# Shaping a minibinder for a diguanylate cyclase

The target is a diguanylate cyclase from Rhodobacterales.

Target sequence: MCMLLTTSLMRLCHPFLLNLFVLELSKLPDFSTLAEEIDAALLSHVAWKHRLRTAALSQEFSIPVHEIASDTFCRFGQWIASLNPDEQRSYYFERVKTLHSEFHIKAGAIAQMLADGDTATALAALNGVDYNLKSKELASALMEWKASS

Starting binder: SREEIISEIDDLIFAAEVAQYIFESRAKRAGLSKEAQEALDRAFDALIEFLKELREEVKKLPEQ

Predicted structure:
Amino acid sequence: MCMLLTTSLMRLCHPFLLNLFVLELSKLPDFSTLAEEIDAALLSHVAWKHRLRTAALSQEFSIPVHEIASDTFCRFGQWIASLNPDEQRSYYFERVKTLHSEFHIKAGAIAQMLADGDTATALAALNGVDYNLKSKELASALMEWKASS
Amino acid sequence: SREEIISEIDDLIFAAEVAQYIFESRAKRAGLSKEAQEALDRAFDALIEFLKELREEVKKLPEQ
């Protein structure tokens, strides 16, 4: 009884809660400043894990692996490409750029596993140390960059 | 499985922590009172604590 109820609430609430946080935060007034772009990047990159898990659990097979693996297809990747040379010379920028690229490589590898139909391996990778450490490293680097600004 | 549910709870905790960081930063920038900032912190702390408690309850369930 308790386990079944907990499982049902988790699956119904988890996608809904994450979507609510993402939707509500994306509706806040937003001017394209460094702080606001970093906040958007934090939210969007947390959302990638949810997207990949949902695709795995729903057995979705049409997965845009190329777009997921590319650090230039997302809003943040496009924004950092638009920065002027002075903004691109900071230690914080370079660290975030590297971690962001590495994150997309790892997310793309999982998306490729899903595209290959290897759902079990994809779910194991999503729960694994490698993906989750990179995700937290990127989040920390984004927070440090914001704090330095 | 039990492990998958635990992983999903951990994802929610991480997302809530990121959201807390963002809202706390924005509240401070907007000049909200210290009382309002503390109320925001308490709401997120309560949510995160609930998720952590839920995680511990799931760990106690028998594996299916």
């Amino acid at each position: 009884m308790c386990m079944l109820l907990t499982t049902s609430l988790m699956r119904l609430c988890h996608p809904f809660l994450l979507n609510l946080f993402v939707l509500e935060l994306s509706k806040l007034p937003d001017f394209s400043t460094l702080a606001e772009e970093i906040d958007a990047a934090l939210l969007s990159h947390v959302a990638w894990k949810h997207r990949l898990r949902t695709a795995a659990l729903s057995q979705e097979f049409s997965i845009p692996v190329h777009e997921i693996a590319s650090d230039t297809f997302c809003r943040f990747g496009q924004w950092i490409a638009s920065l002027n040379p002075d903004e691109q010379r900071s230690y914080y920028f370079e660290r975030v750029k590297t971690l962001h690229s590495e994150f997309h490589i790892k997310a793309g590898a999982i998306a490729q596993m899903l595209a290959d139909g290897d759902t079990a391996t994809a779910l194991a990778a999503l729960n694994g140390v490698d993906y989750n450490l990179k995700s937290k490293e990127l989040a920390s680097a984004l927070m440090e960059w914001k704090a330095s600004s | 499985s039990r492990e998958e549910i635990i992983s999903e709870i951990d994802d929610l905790i991480f997302a809530a922590e990121v959201a807390q960081y963002i809202f706390e930063s924005r509240a401070k920038r907007a000049g909200l009172s210290k009382e309002a900032q503390e109320a925001l912190d308490r709401a997120f702390d309560a949510l995160i604590e609930f998720l952590k408690e839920l995680r511990e309850e799931v760990k106690k369930l028998p594996e299916q």

The structures and binding effects described here may be plausible, but all are computed and none is measured.

## The first helix and its target face

Is E8L+Y21F likely to strengthen binding over the starting design? Yes, likely by a large margin, and this variant becomes the incumbent, the best design so far. Binder E8 rests against target R53, which L8 only grazes. Binder F21 gives up the tyrosine's hydrogen bond to the backbone of target M143 but keeps its ring against L42, M143 and K146. A purely nonpolar ring may suit that greasy patch, but the binder also shifts position, and neither change can take the credit alone.

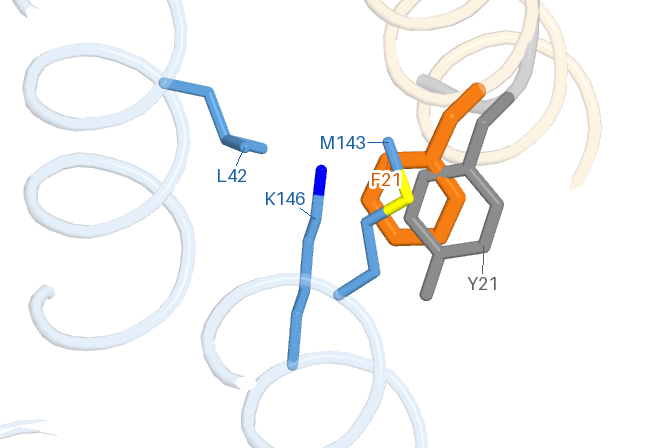
Y21F beside target L42, M143 and K146, with the old side chain gray, the new one orange and target residues blue. Each close-up shows one of several predicted models, with close polar atoms joined by dashes; the text counts only contacts that most of the models share.

Does L12A+V18I+S25T favour binding or disfavour it? It is predicted to favour it, and all three changes carry forward. Binder A12 mostly withdraws from target C13, I18 keeps the valine's contacts with target L42 and V46, and T25 keeps the serine's hydrogen bond to target K146. Binder I9 also picks up target L9. The extra carbon at 18 may fill its hydrophobic site better, though the contacts single out no cause.

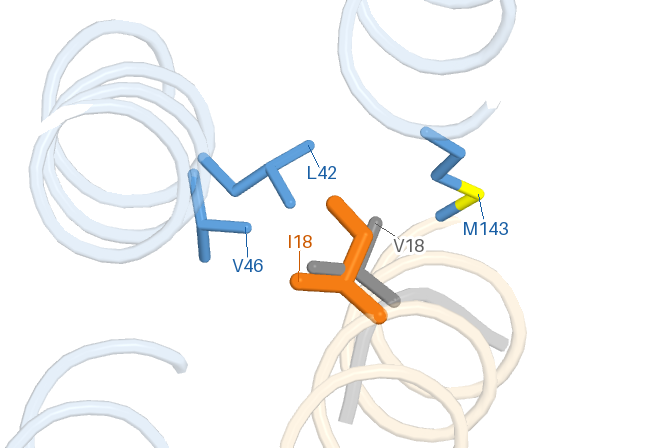
V18I with target L42, V46 and M143.

Is the design a worse binder after I22W+R26Y+R29Y than the incumbent? Yes, it is predicted to bind far worse, and no reliable bound structure emerges. In the incumbent, binder I22 nestles against target D39, L42 and L43, while R26 and R29 form salt bridges with target D39 and D30, respectively. Tyrosines cannot replace those charges, and tryptophan may be too bulky at 22.

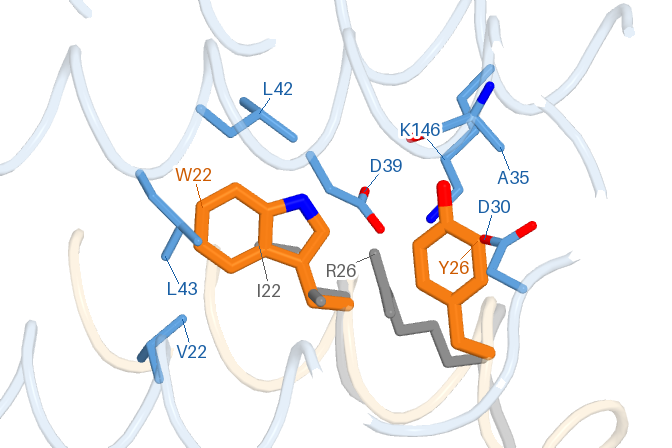
R26Y and I22W laid onto the earlier design's pose, near target D30, D39, L42 and L43.

Would L8A+F21L+A30V+L51I tighten or loosen the grip on the target? It is expected to loosen it greatly, leaving the binder's placement uncertain. In the incumbent, binder L8 lies against target M10 and R53, and F21 covers target L42, M143 and K146, whereas A30 hardly reaches the target and L51 has no lasting contact. Shrinking the side chains at 8 and 21 plausibly removes useful buried surface.

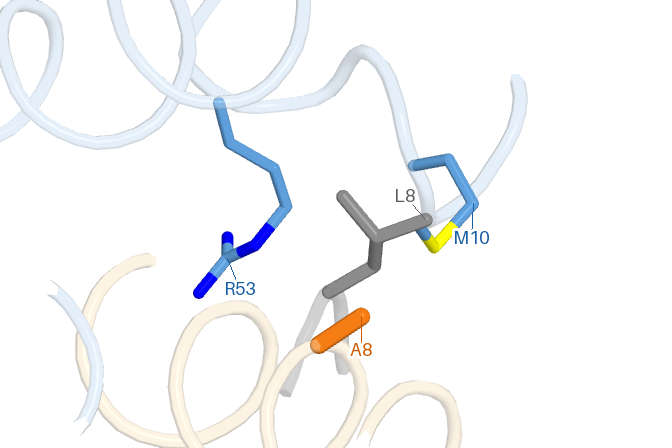
L8A with target M10 and R53.

Is the I9L+F21V+R29K variant a poorer binder than the incumbent? Yes, a far poorer one by prediction, with no dependable pose. Binder I9 touches target L9 and R29 pairs with target D30, and their replacements keep much the same chemistry. The sharper change swaps the broad ring at 21 for a short valine, making it the leading suspect.

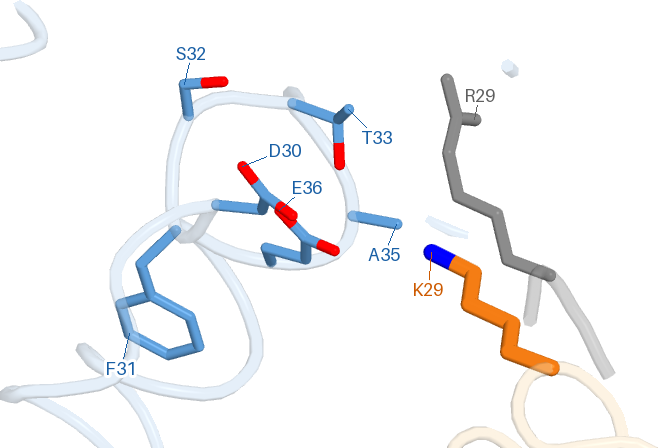
R29K near target D30, F31, S32 and E36.

Is F21I+L54I+Q64L likely to strengthen binding? No, it probably weakens it severely, and the binder finds no convincing position. In the incumbent, binder L54 only brushes target L9, and Q64 makes no consistent contact. That again points to position 21, where hydrophobicity alone seems insufficient without the flat ring.

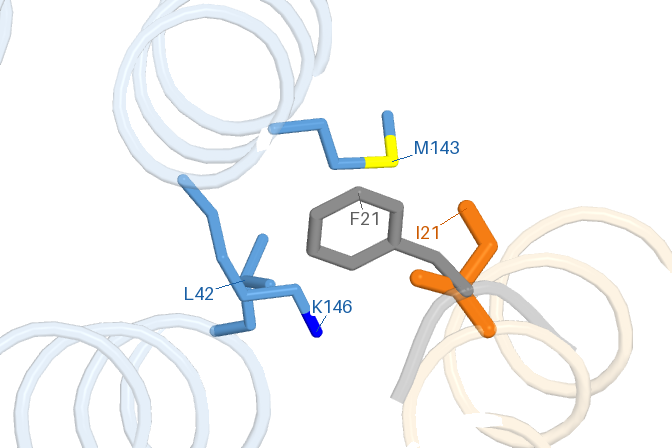
F21I with target L42, M143 and K146.

Does D11N+F14Y+I18F favour binding or disfavour it? The prediction strongly disfavours it, and the complex cannot be modelled with confidence. Asparagine removes the charge that binder D11 uses to pair with target K49 and R53. Tyrosine adds a hydroxyl where binder F14 meets target K136 and A139, and phenylalanine puts a ring where I18 fits against target L42 and V46. Any of these could be costly.

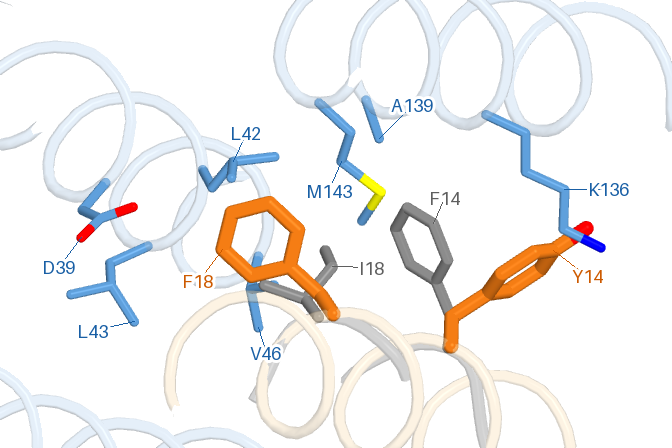
I18F and F14Y laid onto the earlier design's pose, near target L42, V46, K136 and A139.

## The central patch and its margins

Is the design a worse binder after L8H+A15Q+I22V+F23W? Yes, it is modelled to bind worse than the incumbent. Binder H8 keeps target R53 but loses M10, and W23 keeps target L25 but loses target F21. Binder Q15 now leans on target V46, and V22 retains the isoleucine's partners. As the pose shifts, binder I5, I9 and R26 lose contact with target L5, L9 and S26, respectively, so the cost may be spread along the helix.

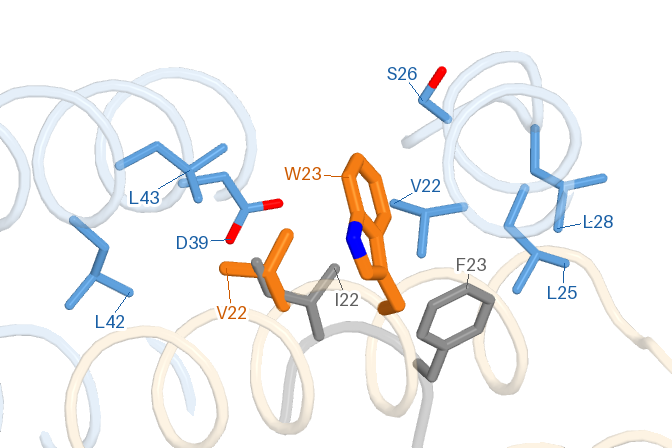
I22V and F23W with target L25, L28, D39, L42 and L43.

Would I5R+D10E tighten or loosen the grip? Neither, according to the prediction, so the incumbent stays. Binder R5 drops the isoleucine's contact with target L5, and position 10 stays clear of the target with either acid. Binder F50 takes over from I9 against target L9, and T25 settles against target K146. These contacts near the binder's N-terminus appear to be replaceable.

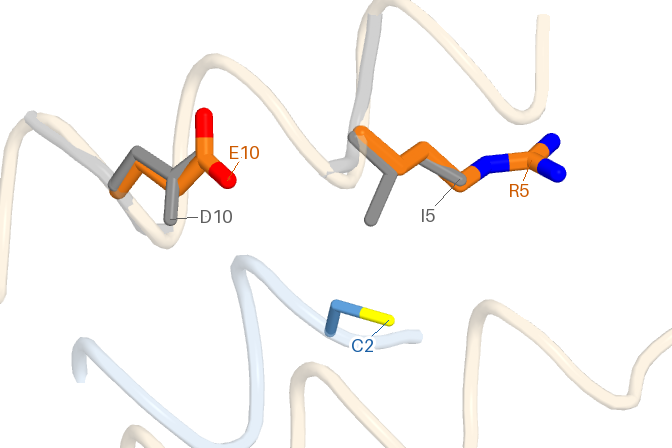
I5R and D10E near target C2, with the old binder laid onto the new pose.

Is the I22Y+Q64V variant a poorer binder than the incumbent? Yes, it is computed to be much poorer, with no trustworthy docked arrangement. Binder Q64 lies at the chain's end without a regular partner, so suspicion falls on 22. Tyrosine and tryptophan both appear in variants that lose their pose, while valine can keep the contacts. The space by target D39, L42 and L43 probably suits a compact side chain.

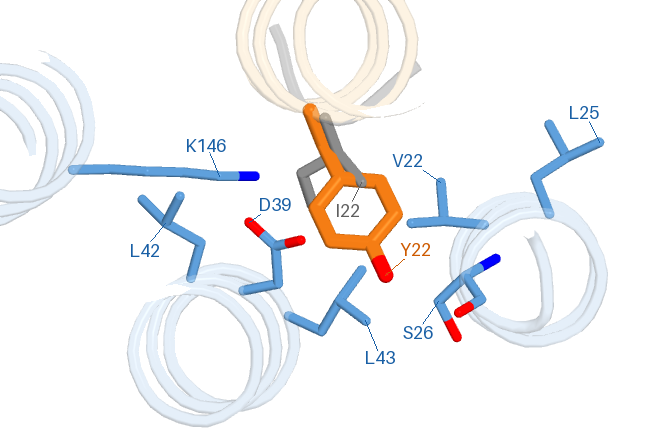
I22Y laid onto the earlier design's pose, near target D39, L42 and L43.

Is S1E+F21L likely to strengthen binding? No, it probably weakens it sharply, and the bound position is unresolved. Binder S1 has no persistent target contact, so this round comes close to testing F21L alone. Leucine presumably cannot cover target L42, M143 and the long side chain of K146 as the ring does.

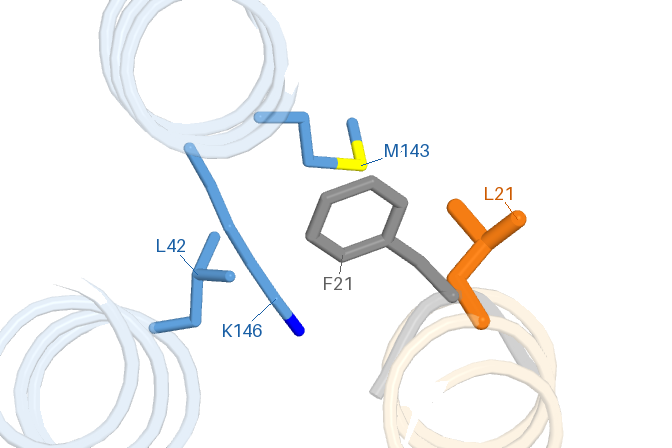
F21L with target L42, M143 and K146.

Does A15V+A19L+F44Y+D45S favour binding or disfavour it? It favours it in the prediction, and this variant becomes the incumbent. Binder L19 reaches target F21, where alanine had no stable contact. Binder V15 still only skims target L18 and V46, and positions 44 and 45 on the second helix stay off the interface. Binder F14 gains target S135, while I5 and R26 lose target L5 and S26. The new hydrophobic contact at 19 is an attractive explanation, though it is not tested separately.

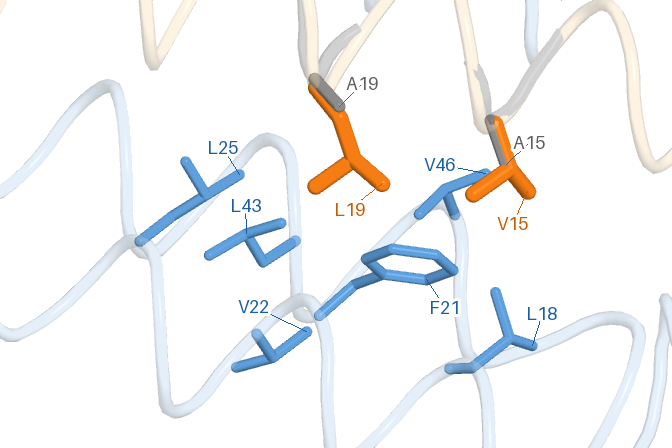
A19L and A15V with target L18, F21, L25 and V46.

## Charged and hydrophobic contacts along the helix

Is the design a worse binder after L8E+F14V+R26M than the incumbent? Yes, it is expected to bind far worse, and its pose moves. Binder F14 spans target V46, S135, K136 and A139, whereas V14 scarcely reaches V46. Binder M26 lies against target L25 and F31, but forfeits the arginine's salt bridges to D30 and D39 and its hydrogen bond to the L25 backbone. Position 8 merely trades a faint touch on target R53 for one on M10, so the losses at 14 and 26 look more important.

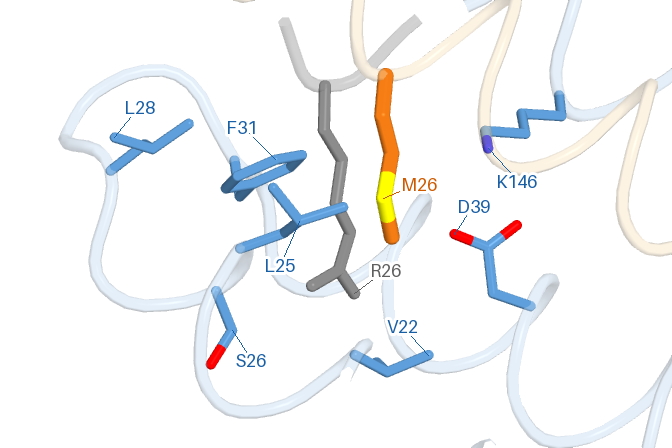
R26M with target L25, L28, F31 and D39.

Would F21L+I22V+F23Y+L54F tighten or loosen the grip? It is predicted to loosen it drastically, with no credible pose remaining. The variant trims binder I22, adds a hydroxyl where F23 meets target L25 and L28, and enlarges L54, which is off the interface. It also removes the ring at 21, a loss that accompanies a steep predicted decline each time.

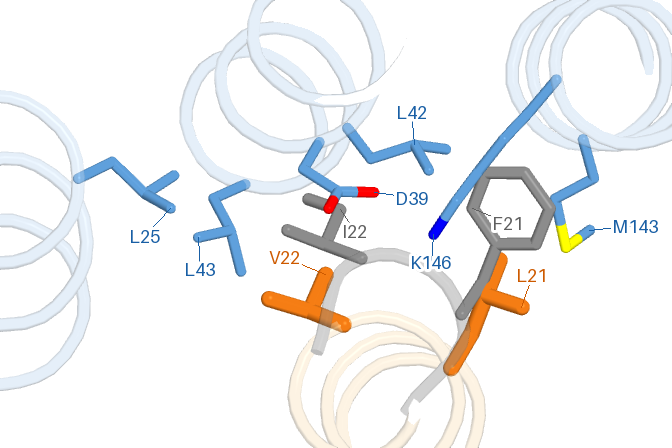
I22V and F21L with target D39, L42, L43, M143 and K146.

Is the I9M+I18Y variant a poorer binder than the incumbent? Yes, the prediction makes it far poorer and cannot place it reliably. In this incumbent, binder I9 has no sustained contact, while I18 sits against target V46 and M143. Together with the earlier phenylalanine variant, this suggests that an aromatic ring overfills the site at 18.

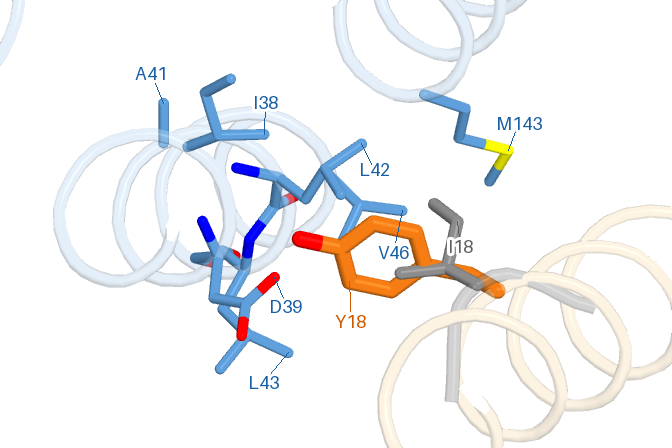
I18Y laid onto the earlier design's pose, near target L42, V46 and M143.

Is D11F+R26F+A30Q+L54M likely to strengthen binding? No, it probably weakens it greatly, and the binder shifts. Binder F11 touches target V46 and K49 but cannot form the aspartate's salt bridges with K49 and R53. Binder F26 only brushes target L28 and K146, giving up the bridges to D30 and D39. Binder Q30 loses a faint contact with target P29, and position 54 remains uninvolved. Nonpolar rings seem poor substitutes for these matched charges.

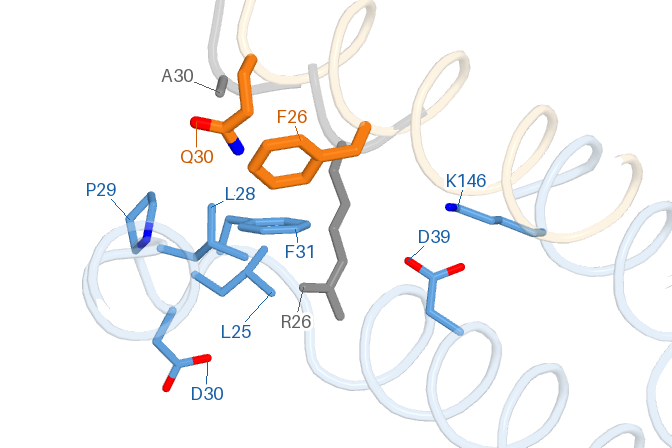
R26F and A30Q with target L28, P29, D30, D39 and K146.

Does L8M+V15A favour binding or disfavour it? It is predicted to disfavour it, so the incumbent stands. Binder M8 loses the leucine's light touch on target R53, and A15 loses the valine's on target L18, although binder I18 gains target L42. Such marginal differences do not clearly explain the decline.

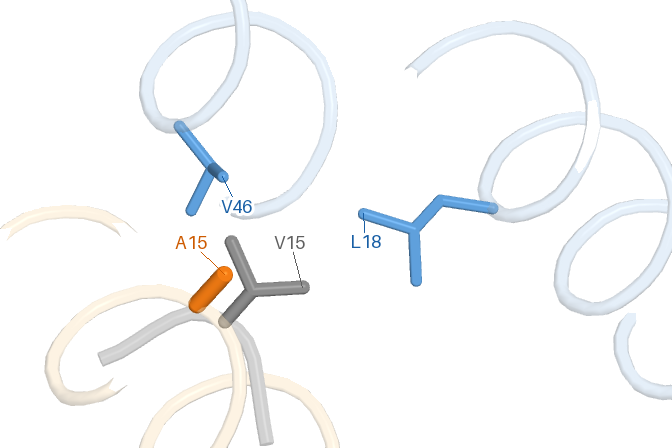
V15A with target L18 and V46.

## What the target wants

The best design overall carries E8L+L12A+A15V+V18I+A19L+Y21F+S25T+F44Y+D45S. It is predicted to bind far better than the start, with a confidently modelled interface.

Final binder: SREEIISLIDDAIFVAEILQFIFETRAKRAGLSKEAQEALDRAYSALIEFLKELREEVKKLPEQ

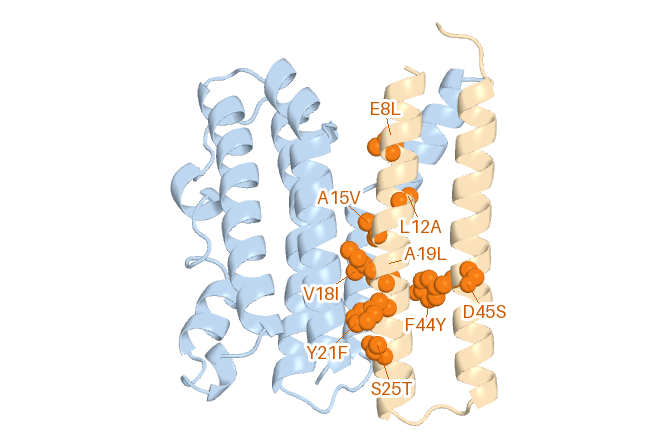
The whole final complex, with the target pale blue, the binder pale orange and side chains that differ from the start as orange spheres.

The predictions favour a binder whose first helix carries the interface. Its hydrophobic centre has aromatic rings at 21, against target L42, M143 and K146, and at 14, against target V46, S135, K136 and A139. Compact branched side chains suit binder positions 18 and 22, beside target L42, L43, V46 and M143. Binder L19 and F23 extend this surface to target F21, L25 and L28.

Polar partners flank that centre. At one end, binder D11 pairs with target K49 and R53, and S7 hydrogen-bonds to target N127. At the other, binder R26 and R29 meet the target acids D30 and D39, and T25 hydrogen-bonds to target K146.

Most of these preferences are inferred from changes made together. With that caution, the predictions argue against replacing the rings at 21 or 14 with smaller aliphatic side chains, putting aromatics at 18 or 22, and removing the charges at 11 or 26.